Substitutions in an antibody Fv against a DnaA C-terminal domain-containing protein

The binder covers a mostly helical surface of its target, a chromosomal replication initiator DnaA C-terminal domain-containing protein from environmental samples. The patch includes a short loop and mixes polar, charged and hydrophobic side chains. All structures and binding outcomes here are computed, and none is measured in an assay.

Target sequence: MEVVSKLVDKVCEKYTVSKHDIFSKGRTRDVVRARSIIYNLLYEGYNVSLSSMARLFNQDHTTIIHSLRNKQDKKNYWGVENSIWEEFEELKQSTF

Starting Fv: VH: QVQLQESGPGLVKPSQTLSLTCSFSGFSFSTQPVEVGWIRQPSGKGLEWLAYIDNEDDKQYNPSLKSRLTISKDTSKNQVSLKITSVTAADTAVYFCARMRLGTIEYWGQGTLVTVSS VL: DIQMTQSTSSLSASVGDRVTITCRASQRIKKFLAWYQQKPGKAVKLLIYYADILQSGVPSRFSGSGSGTDYTLTISSLQQEDFATYFCQQSSDYHLTFGQGTKLEIK

Co-folded model of the target and the binder:
């Protein structure tokens, strides 16, 4: 709970996106990128389950799966460029 | 080396409760977000998903069997258990334990046969 | 519930043949489909997930395709060890369902 809020705030600040946008259905490139980073940080760093993320962010589980699979499989399911994952690794090191 | 092993009674009488235990190694609910679940297969028949439980104790059940199923886990023992109440001959099957991630069954146990007979 | 149909319950083929096994969903499943191989006395193996991604360690002669409701597993050049039963499985929702299986037999 507190971890989720702090992580969302940190990512929103770094990528200049609003917290409102993170929990909305909007699909601008910056918002999609920020969500993907948040989902993967929670999954890898805090052991947060698929079901919990779907509830926390009010998203279909398939939306969450696409983001996690994109990083795991090194594929571009959502048009997110693989270069985002270099930024992810840097952020993961600074957070954990 | 992920390994899953089923343990069950072999033979169960009709109307009794069938209890199954899966013991696994090579991963833990405490170290990664995973699901562990149960699939069964009657002799010469297709596969039927029964239930799964995740690292945060969220559970999903096959809707057609939900009233008879209970899944639980013991994280410290690396075990997942399934109970099926009020068994009949239709519950005779090989029961598989499985590790799942993101909707995919990555690893299966060898299965254990359970026969429901008088 | 999403029903998965494998219209062919049994196929006969020879080593070297190209084999295609089909699976149809009762509604769109957004490529959340996996293929499994089952042999008697052996643990079931994952072959393909997300409709077309090959699981690590699975031979490249296996491939998957499809979208929407219609999906296929293809074995490009059948080997002796490929005689088995093949199942599709959907995970488009939290409730997993399998096709009834297609048994691939010699000759």
């Amino acid at each position: 709970m507190e971890v989720v809020s702090k992580l969302v705030d940190k990512v929103c600040e770094k990528y200049t996106v609003s917290k409102h946008d993170i929990f909305s259905k909007g699909r601008t490139r910056d918002v999609v990128r920020a969500r993907s980073i948040i989902y993967n940080l929670l999954y890898e760093g805090y052991n947060v389950s698929l079901s919990s993320m779907a509830r926390l962010f009010n998203q279909d589980h398939t939306t969450i799966i696409h983001s996690l699979r994109n990083k795991q499989d090194k594929k571009n399911y959502w048009g997110v460029e693989n270069s985002i994952w270099e930024e992810f690794e840097e952020l993961k090191q600074s957070t954990f | 080396q992920v390994q899953l092993q089923e343990s069950g009674p072999g033979l169960v009488k009709p109307s009794q409760t069938l209890s199954l235990t899966c013991s696994f190694s090579g991963f833990s609910f405490s170290t990664q977000p995973v699901e562990v679940g149960w699939i069964r297969q009657p002799s010469g028949k297709g596969l039927e998903w029964l239930a799964y439980i995740d690292n945060e104790d969220d559970k999903q059940y096959n809707p057609s069997l939900k009233s008879r199923l209970t899944i639980s886990k013991d994280t410290s023992k690396n075990q997942v258990s399934l109970k099926i109440t009020s068994v009949t001959a239709a519950d005779t099957a090989v029961y598989f334990c499985a590790r799942m991630r993101l909707g995919t069954i990555e690893y299966w146990g060898q299965g254990t046969l359970v026969t429901v007979s008088s | 519930d999403i029903q998965m149909t494998q219209s062919t319950s049994s196929l006969s083929a020879s080593v070297g043949d190209r084999v295609t096994i089909t699976c149809r969903a009762s509604q769109r499943i957004k490529k959340f489909l996996a293929w499994y191989q089952q042999k008697p006395g052996k643990a079931v193996k994952l072959l393909i997930y997300y409709a077309d991604i090959l699981q690590s360690g699975v031979p490249s002669r296996f491939s998957g395709s499809g979208s929407g409701t219609d999906y296929t597993l293809t074995i490009s050049s059948l080997q002796q060890e490929d005689f088995a039963t093949y199942f599709c499985q959907q995970s488009s929702d939290y409730h997993l369902t399998f096709g009834q299986g297609t048994k691939l037999e010699i000759k």

Binder residues are marked HC (heavy chain) or LC (light chain), and unmarked residues belong to the target. Numbering runs sequentially along each chain, without an antibody scheme.

In the starting model, CDR-H1 and CDR-H2 meet the target loop at N47 and S49, while CDR-H3 rests against Y43, I65, L68 and R69. The light chain covers the helical stretch from H61 to D73. Each variant is built on the current lead and compared with it, beginning with this Fv.

1. Applied to this binder, HC E35T with LC Y94H is predicted to be highly detrimental to binding. In the starting Fv, HC E35 only grazes L50, and LC Y94 lies against H61. The variant cannot be placed reliably on the target, so its contacts offer no explanation and neither substitution can be singled out. The starting Fv remains the lead.

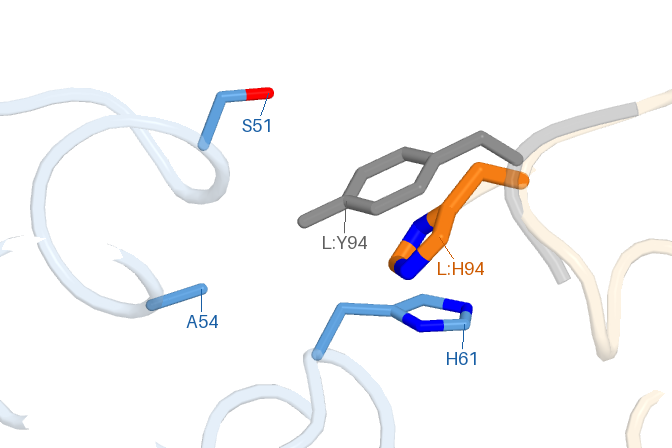
LC Y94H overlaid on the earlier pose near target S51, A54 and H61, with the old side chain gray, the new one orange and target residues blue. Throughout, dashed lines are the polar contacts of just the one model drawn; the discussion ignores those that don't recur across predictions.

2. Once LC I53R and LC D93I are in the sequence, affinity is expected to be higher. In CDR-L2, LC I53 hardly reaches D73, whereas the arginine packs against it, forms a salt bridge with it and hydrogen-bonds to the R69 backbone. LC position 93 skims H61 before and after. A long, positive side chain plausibly suits the acidic D73, although this variant does not separate the substitutions. Both pass into the new lead.

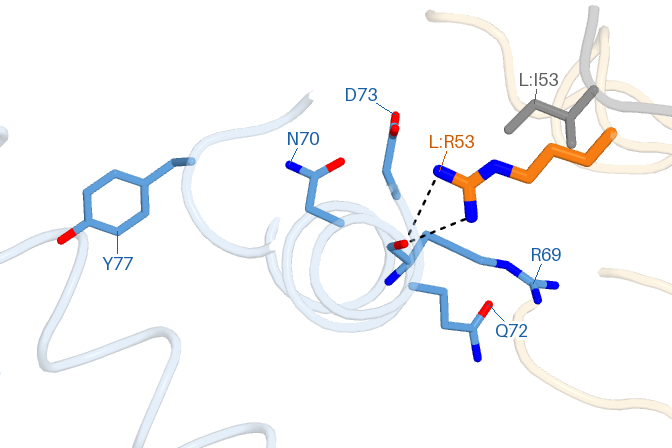
LC I53R beside target R69, N70 and D73.

3. With LC Y50E and LC R53K in place, the modelled binder appears to fall far short of the current lead. In the lead, LC Y50 hydrogen-bonds to H66, and LC R53 engages R69 and D73. No dependable pose emerges for the variant. Lysine preserves the positive charge, so exchanging an aromatic ring for a carboxylate is the more drastic change and, by inference, the likelier problem. The pair is dropped.

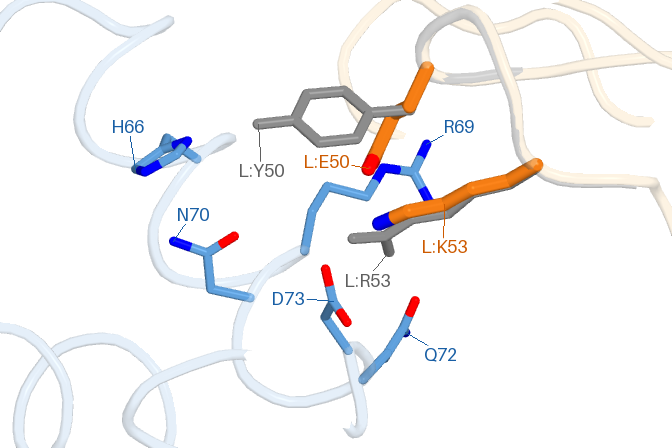
LC Y50E and LC R53K overlaid on the earlier pose near target H66, R69 and D73.

4. In silico, the affinity of the HC T31S, LC Y49E variant declines sharply relative to the current lead. HC T31 makes only glancing contact with N47, while the framework residue LC Y49 packs against R69. The variant's binding geometry is uncertain. Glutamate might seem a natural partner for arginine, but it lacks the broad ring face that R69 may need here. Neither substitution is kept.

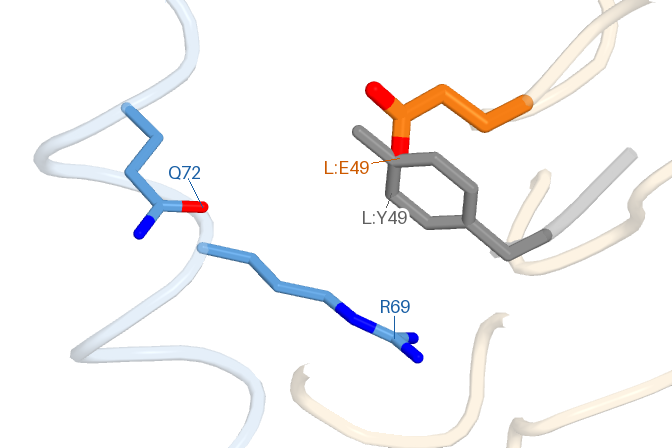
LC Y49E with target R69 and Q72.

5. Swap in LC F32L and the Fv ends up a stronger predicted binder. In the current lead, this CDR-L1 phenylalanine packs against T62 and I65. Leucine keeps those contacts and also meets H66, while HC E56 gains a hydrogen bond to S49. The smaller, branched side chain may fit the helix more closely while remaining hydrophobic. As the only substitution, it accounts for the gain, and the variant becomes the lead.

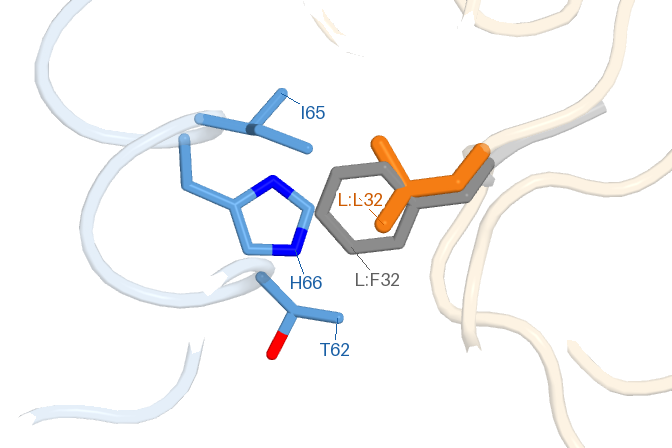
LC F32L against target T62, I65 and H66.

6. Predicted binding after HC E56D and LC K30L remains comparable. Like glutamate, the shorter aspartate hydrogen-bonds to S49 and S52, and LC position 30 stays at the fringe of H66. Elsewhere, HC N55 gains packing against S49 and HC P33 loses its backbone hydrogen bond to Y43, changes that may offset each other. The lead is unchanged.

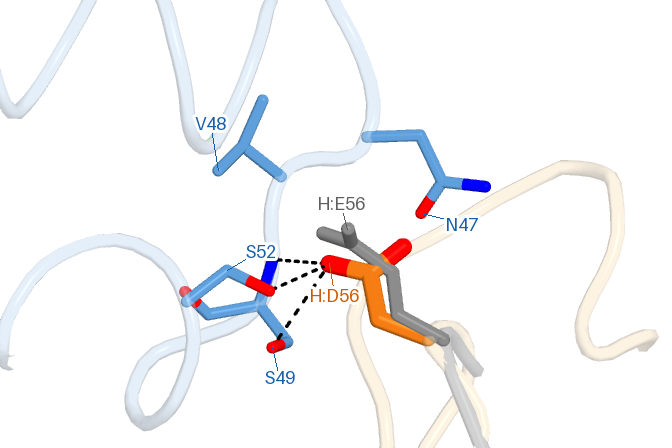
HC E56D near target N47, V48, S49 and S52.

7. Applied to the current lead, LC Y49R with LC Y94F is predicted to be detrimental. Phenylalanine preserves the packing against H61, but LC R49 finds no stable partner where tyrosine lay against R69. HC R101, HC L102 and HC T104 also lose contacts with R69, although LC K30 gains a backbone hydrogen bond to H66. A positive charge placed beside the target's arginine may unsettle this whole cluster. The variant is set aside.

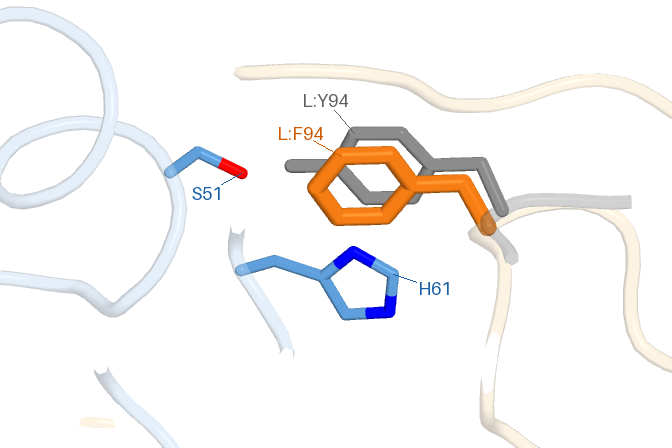
LC Y94F beside target S51 and H61.

8. Once HC T31N and LC S92A are in the sequence, computed affinity is essentially unchanged. HC position 31 brushes N47 with either side chain. LC S92 lightly touches T62, and the alanine is similarly marginal at H61 and T62. HC R101 loses its packing against Y43 with no evident net cost. Neither substitution is carried forward.

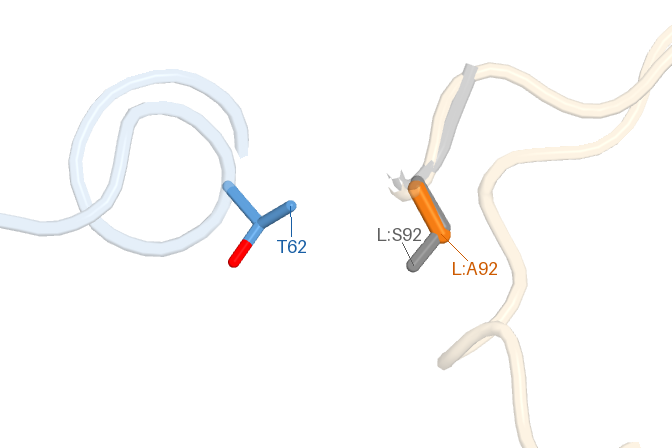
LC S92A next to target T62.

9. With LC K30T and LC Y94L in place, the binder appears to match the current lead in the prediction. Threonine forms a hydrogen bond to H66, which the lysine scarcely reaches, and leucine takes over the tyrosine's packing against H61. That contact apparently does not require an aromatic ring. The added hydrogen bond brings no clear net benefit, and the lead stands.

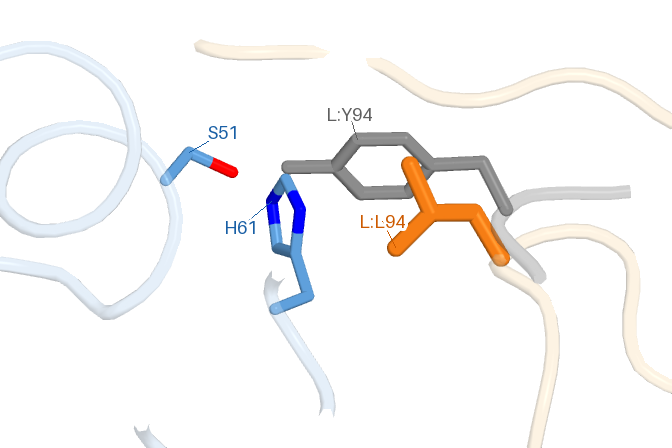
LC Y94L with target S51 and H61.

10. In silico, the affinity of the HC N55T, LC Y50Q variant drops far below that of the current lead. Both original residues are well engaged: HC N55 hydrogen-bonds to the backbone and side chain of N47, while LC Y50 hydrogen-bonds to H66 and N70 and packs against H66 and R69. The variant has no trustworthy pose. Both replacements are polar, which suggests that reach and shape matter at one or both sites. The pair is discarded.

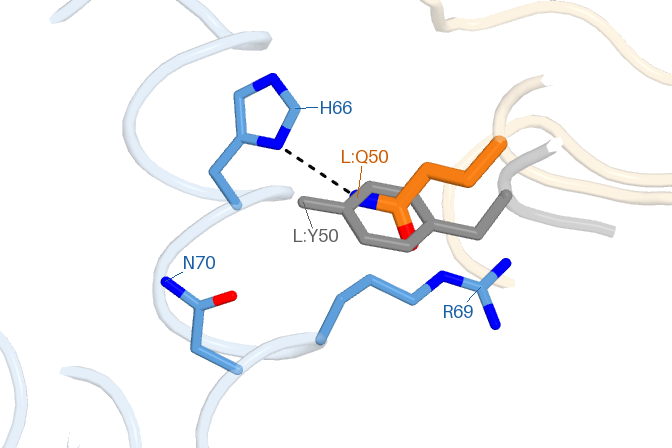
LC Y50Q near target H66, R69 and N70.

11. Swap in HC P33Q and HC N55D and the Fv ends up a weaker predicted binder. Glutamine retains the proline's packing against Y43 and N47 and hydrogen-bonds to the backbone of Y43 and V48. Aspartate, however, loses the asparagine's bonds to N47 and merely grazes S49. The backbones of HC F29, HC S30 and HC Q32 also release N47. New salt bridges (HC E56 to R55, LC K31 to D73) and a hydrogen bond from HC D54 to S51 seem unable to replace the N47 network. The lead is retained.

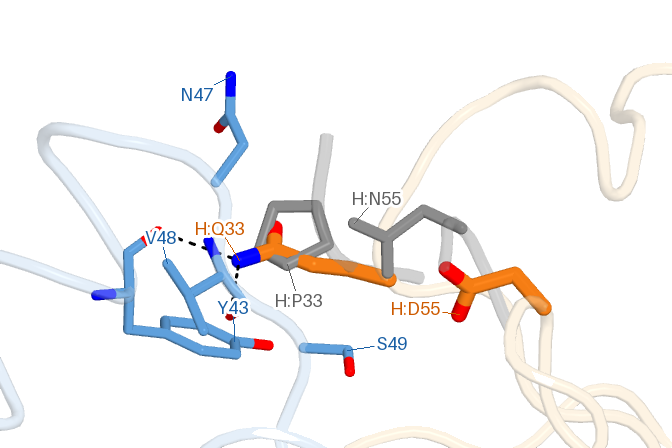
HC P33Q and HC N55D around target Y43, N47, V48 and S49.

12. Predicted binding after HC L102D and LC R53W deteriorates severely. In the lead, HC L102 nestles among Y43, L50, I65, L68 and R69, a largely hydrophobic setting where burying a carboxylate should be costly. Tryptophan, for its part, cannot reproduce the salt bridge from LC R53 to D73 and adds bulk. With no reliable model of this complex, either or both could be responsible, and neither is kept.

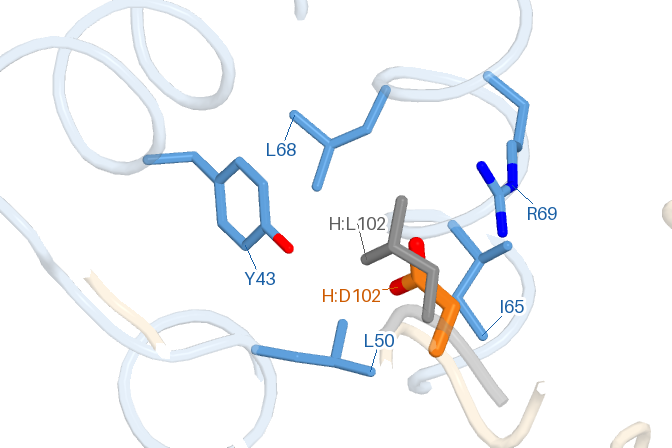
HC L102D overlaid on the earlier pose among target Y43, L50, I65, L68 and R69.

13. Applied alone, HC E56Q is predicted to be neutral for binding. Glutamine maintains the hydrogen bonds to S49 and S52 and adds packing against V48. HC D58 also gains a hydrogen bond to S52, and LC Y94 reaches L50. Hydrogen bonding therefore seems to matter more than negative charge at HC position 56. The lead keeps its glutamate.

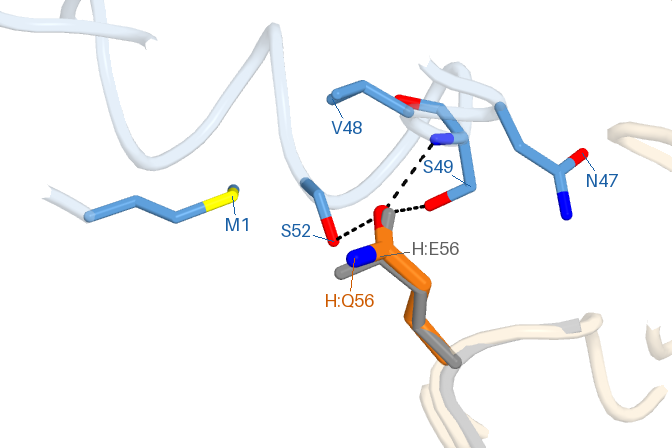
HC E56Q beside target V48, S49 and S52.

14. Once HC E56D and HC G103L are in the sequence, affinity is expected to rise. The CDR-H3 glycine has no lasting target contact, whereas leucine packs against L50. Aspartate preserves the bonds to S49 and S52. As in variant 6, HC N55 gains packing against S49 and HC P33 loses its bond to Y43; here HC T104 also loses its bond to R69. Since variant 6 contains HC E56D and is neutral, the new hydrophobic contact is a plausible explanation, though HC G103L is not tested alone. Both substitutions enter the lead.

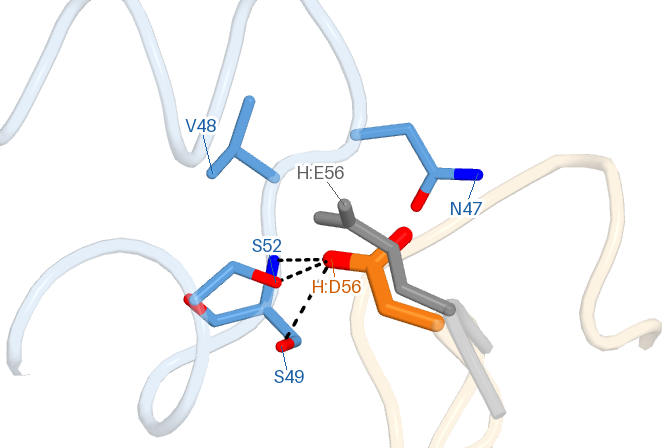
HC E56D with target N47, V48, S49 and S52.

15. With LC D52N and LC S92Y in place, the modelled binder appears level with the current lead. LC position 52 has no persistent target contact in either form. At LC position 92, the hydrogen bond to H61 comes from the binder's backbone and survives the change of side chain. Tyrosine adds packing against T62 without a clear advantage, so the lead stays as it is.

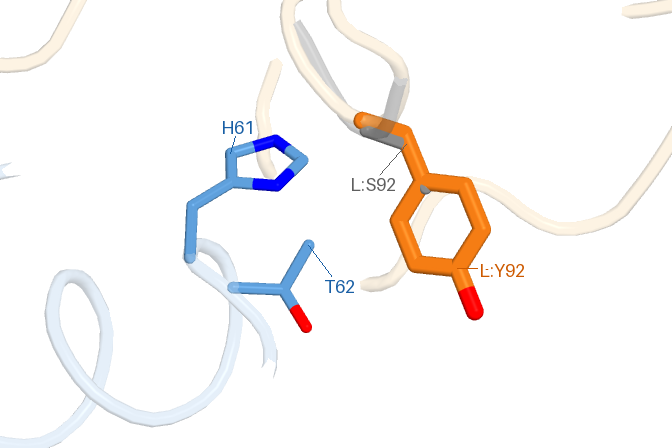
LC S92Y next to target H61 and T62.

16. In silico, the affinity of the LC I93D, LC Y94E variant is on par with the current lead. Aspartate gives up the isoleucine's faint contact with H61, while glutamate packs against that histidine as tyrosine does. This part of CDR-L3 appears to accept even adjacent negative charges, perhaps because they remain accessible to water. The substitutions are not adopted.

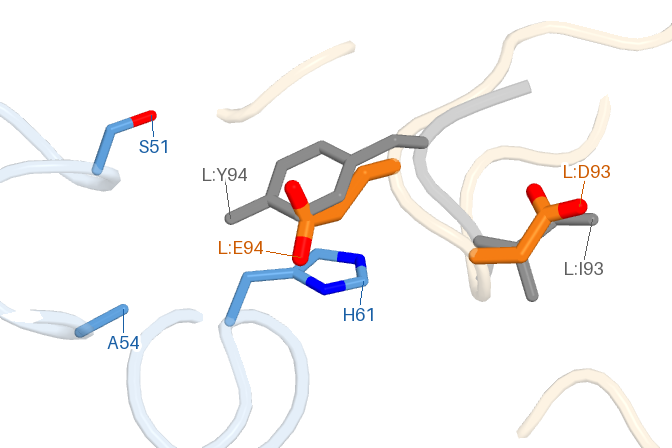
LC I93D and LC Y94E near target S51, A54 and H61.

17. Swap in LC R53K and the Fv is predicted to bind much like the current lead. Lysine still packs against R69 but lacks the arginine's hydrogen bond to the R69 backbone and its salt bridge with D73. Those bonds thus seem dispensable in this background, which cautions against attributing the gain in variant 2 to the salt bridge alone. The result also points toward LC Y50E as the liability in variant 3. The lead retains arginine.

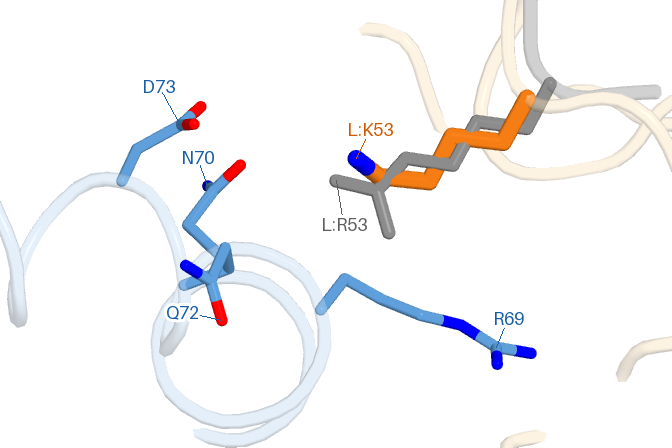
LC R53K beside target R69, N70, Q72 and D73.

18. Computed binding after LC I93D alone remains comparable. This substitution restores the starting residue, and both side chains only skim H61. The position's indifference suggests that LC I53R supplies the improvement in variant 2. The lead keeps isoleucine.

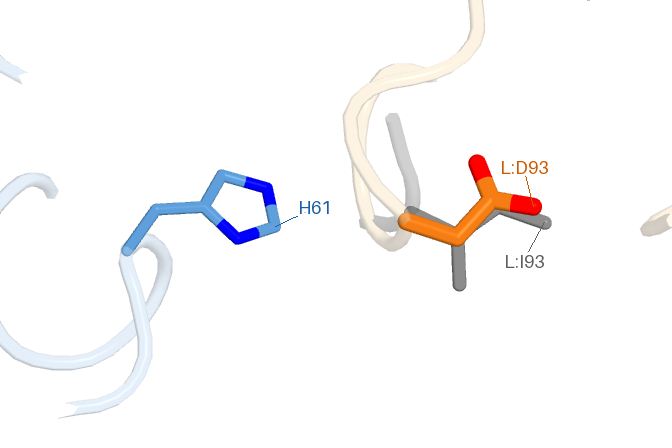
LC I93D with target H61.

The best design overall is variant 14, which carries HC E56D, HC G103L, LC F32L, LC I53R and LC D93I. Its predicted binding is far better than that of the starting Fv, and its interface is modelled with confidence.

Final Fv: VH: QVQLQESGPGLVKPSQTLSLTCSFSGFSFSTQPVEVGWIRQPSGKGLEWLAYIDNDDDKQYNPSLKSRLTISKDTSKNQVSLKITSVTAADTAVYFCARMRLLTIEYWGQGTLVTVSS VL: DIQMTQSTSSLSASVGDRVTITCRASQRIKKLLAWYQQKPGKAVKLLIYYADRLQSGVPSRFSGSGSGTDYTLTISSLQQEDFATYFCQQSSIYHLTFGQGTKLEIK

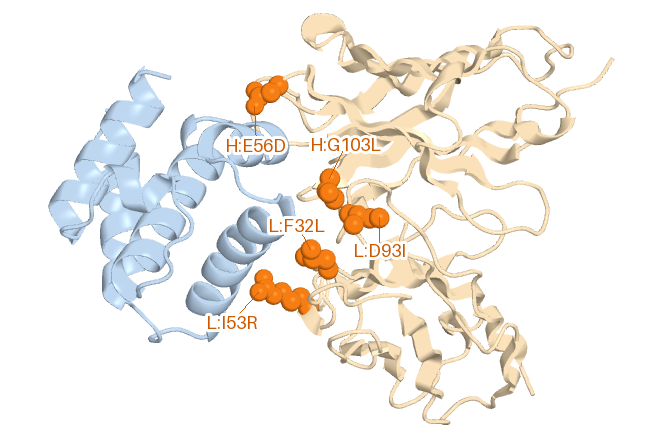
The whole final complex, with the target pale blue, the binder pale orange and side chains that differ from the start shown as orange spheres.

At the target's loop, the predictions favor a precise polar fit. HC N55 and the backbones of HC F29, HC S30 and HC Q32 hold N47, with HC P33 packed alongside. HC D54 and HC position 56 bond to the nearby serines, the latter accepting aspartate, glutamate or glutamine, while HC D58 pairs with R55. On the hydrophobic patch around L50 and I65, the favored design places leucines at HC 102, HC 103 and LC 32.

Near H66, R69 and D73, the predictions favor tyrosines at LC 49 and LC 50 and a long, positive side chain, arginine or lysine, at LC 53. LC positions 30, 52, 92 and 93 tolerate the changes tried, and LC 94 can meet H61 with several side chains. The changes to avoid, all inferred from paired substitutions, are replacing either of those tyrosines, disturbing the N47 network and putting a charge at HC 102. HC E35T with LC Y94H is also disfavored, for reasons the contacts leave open.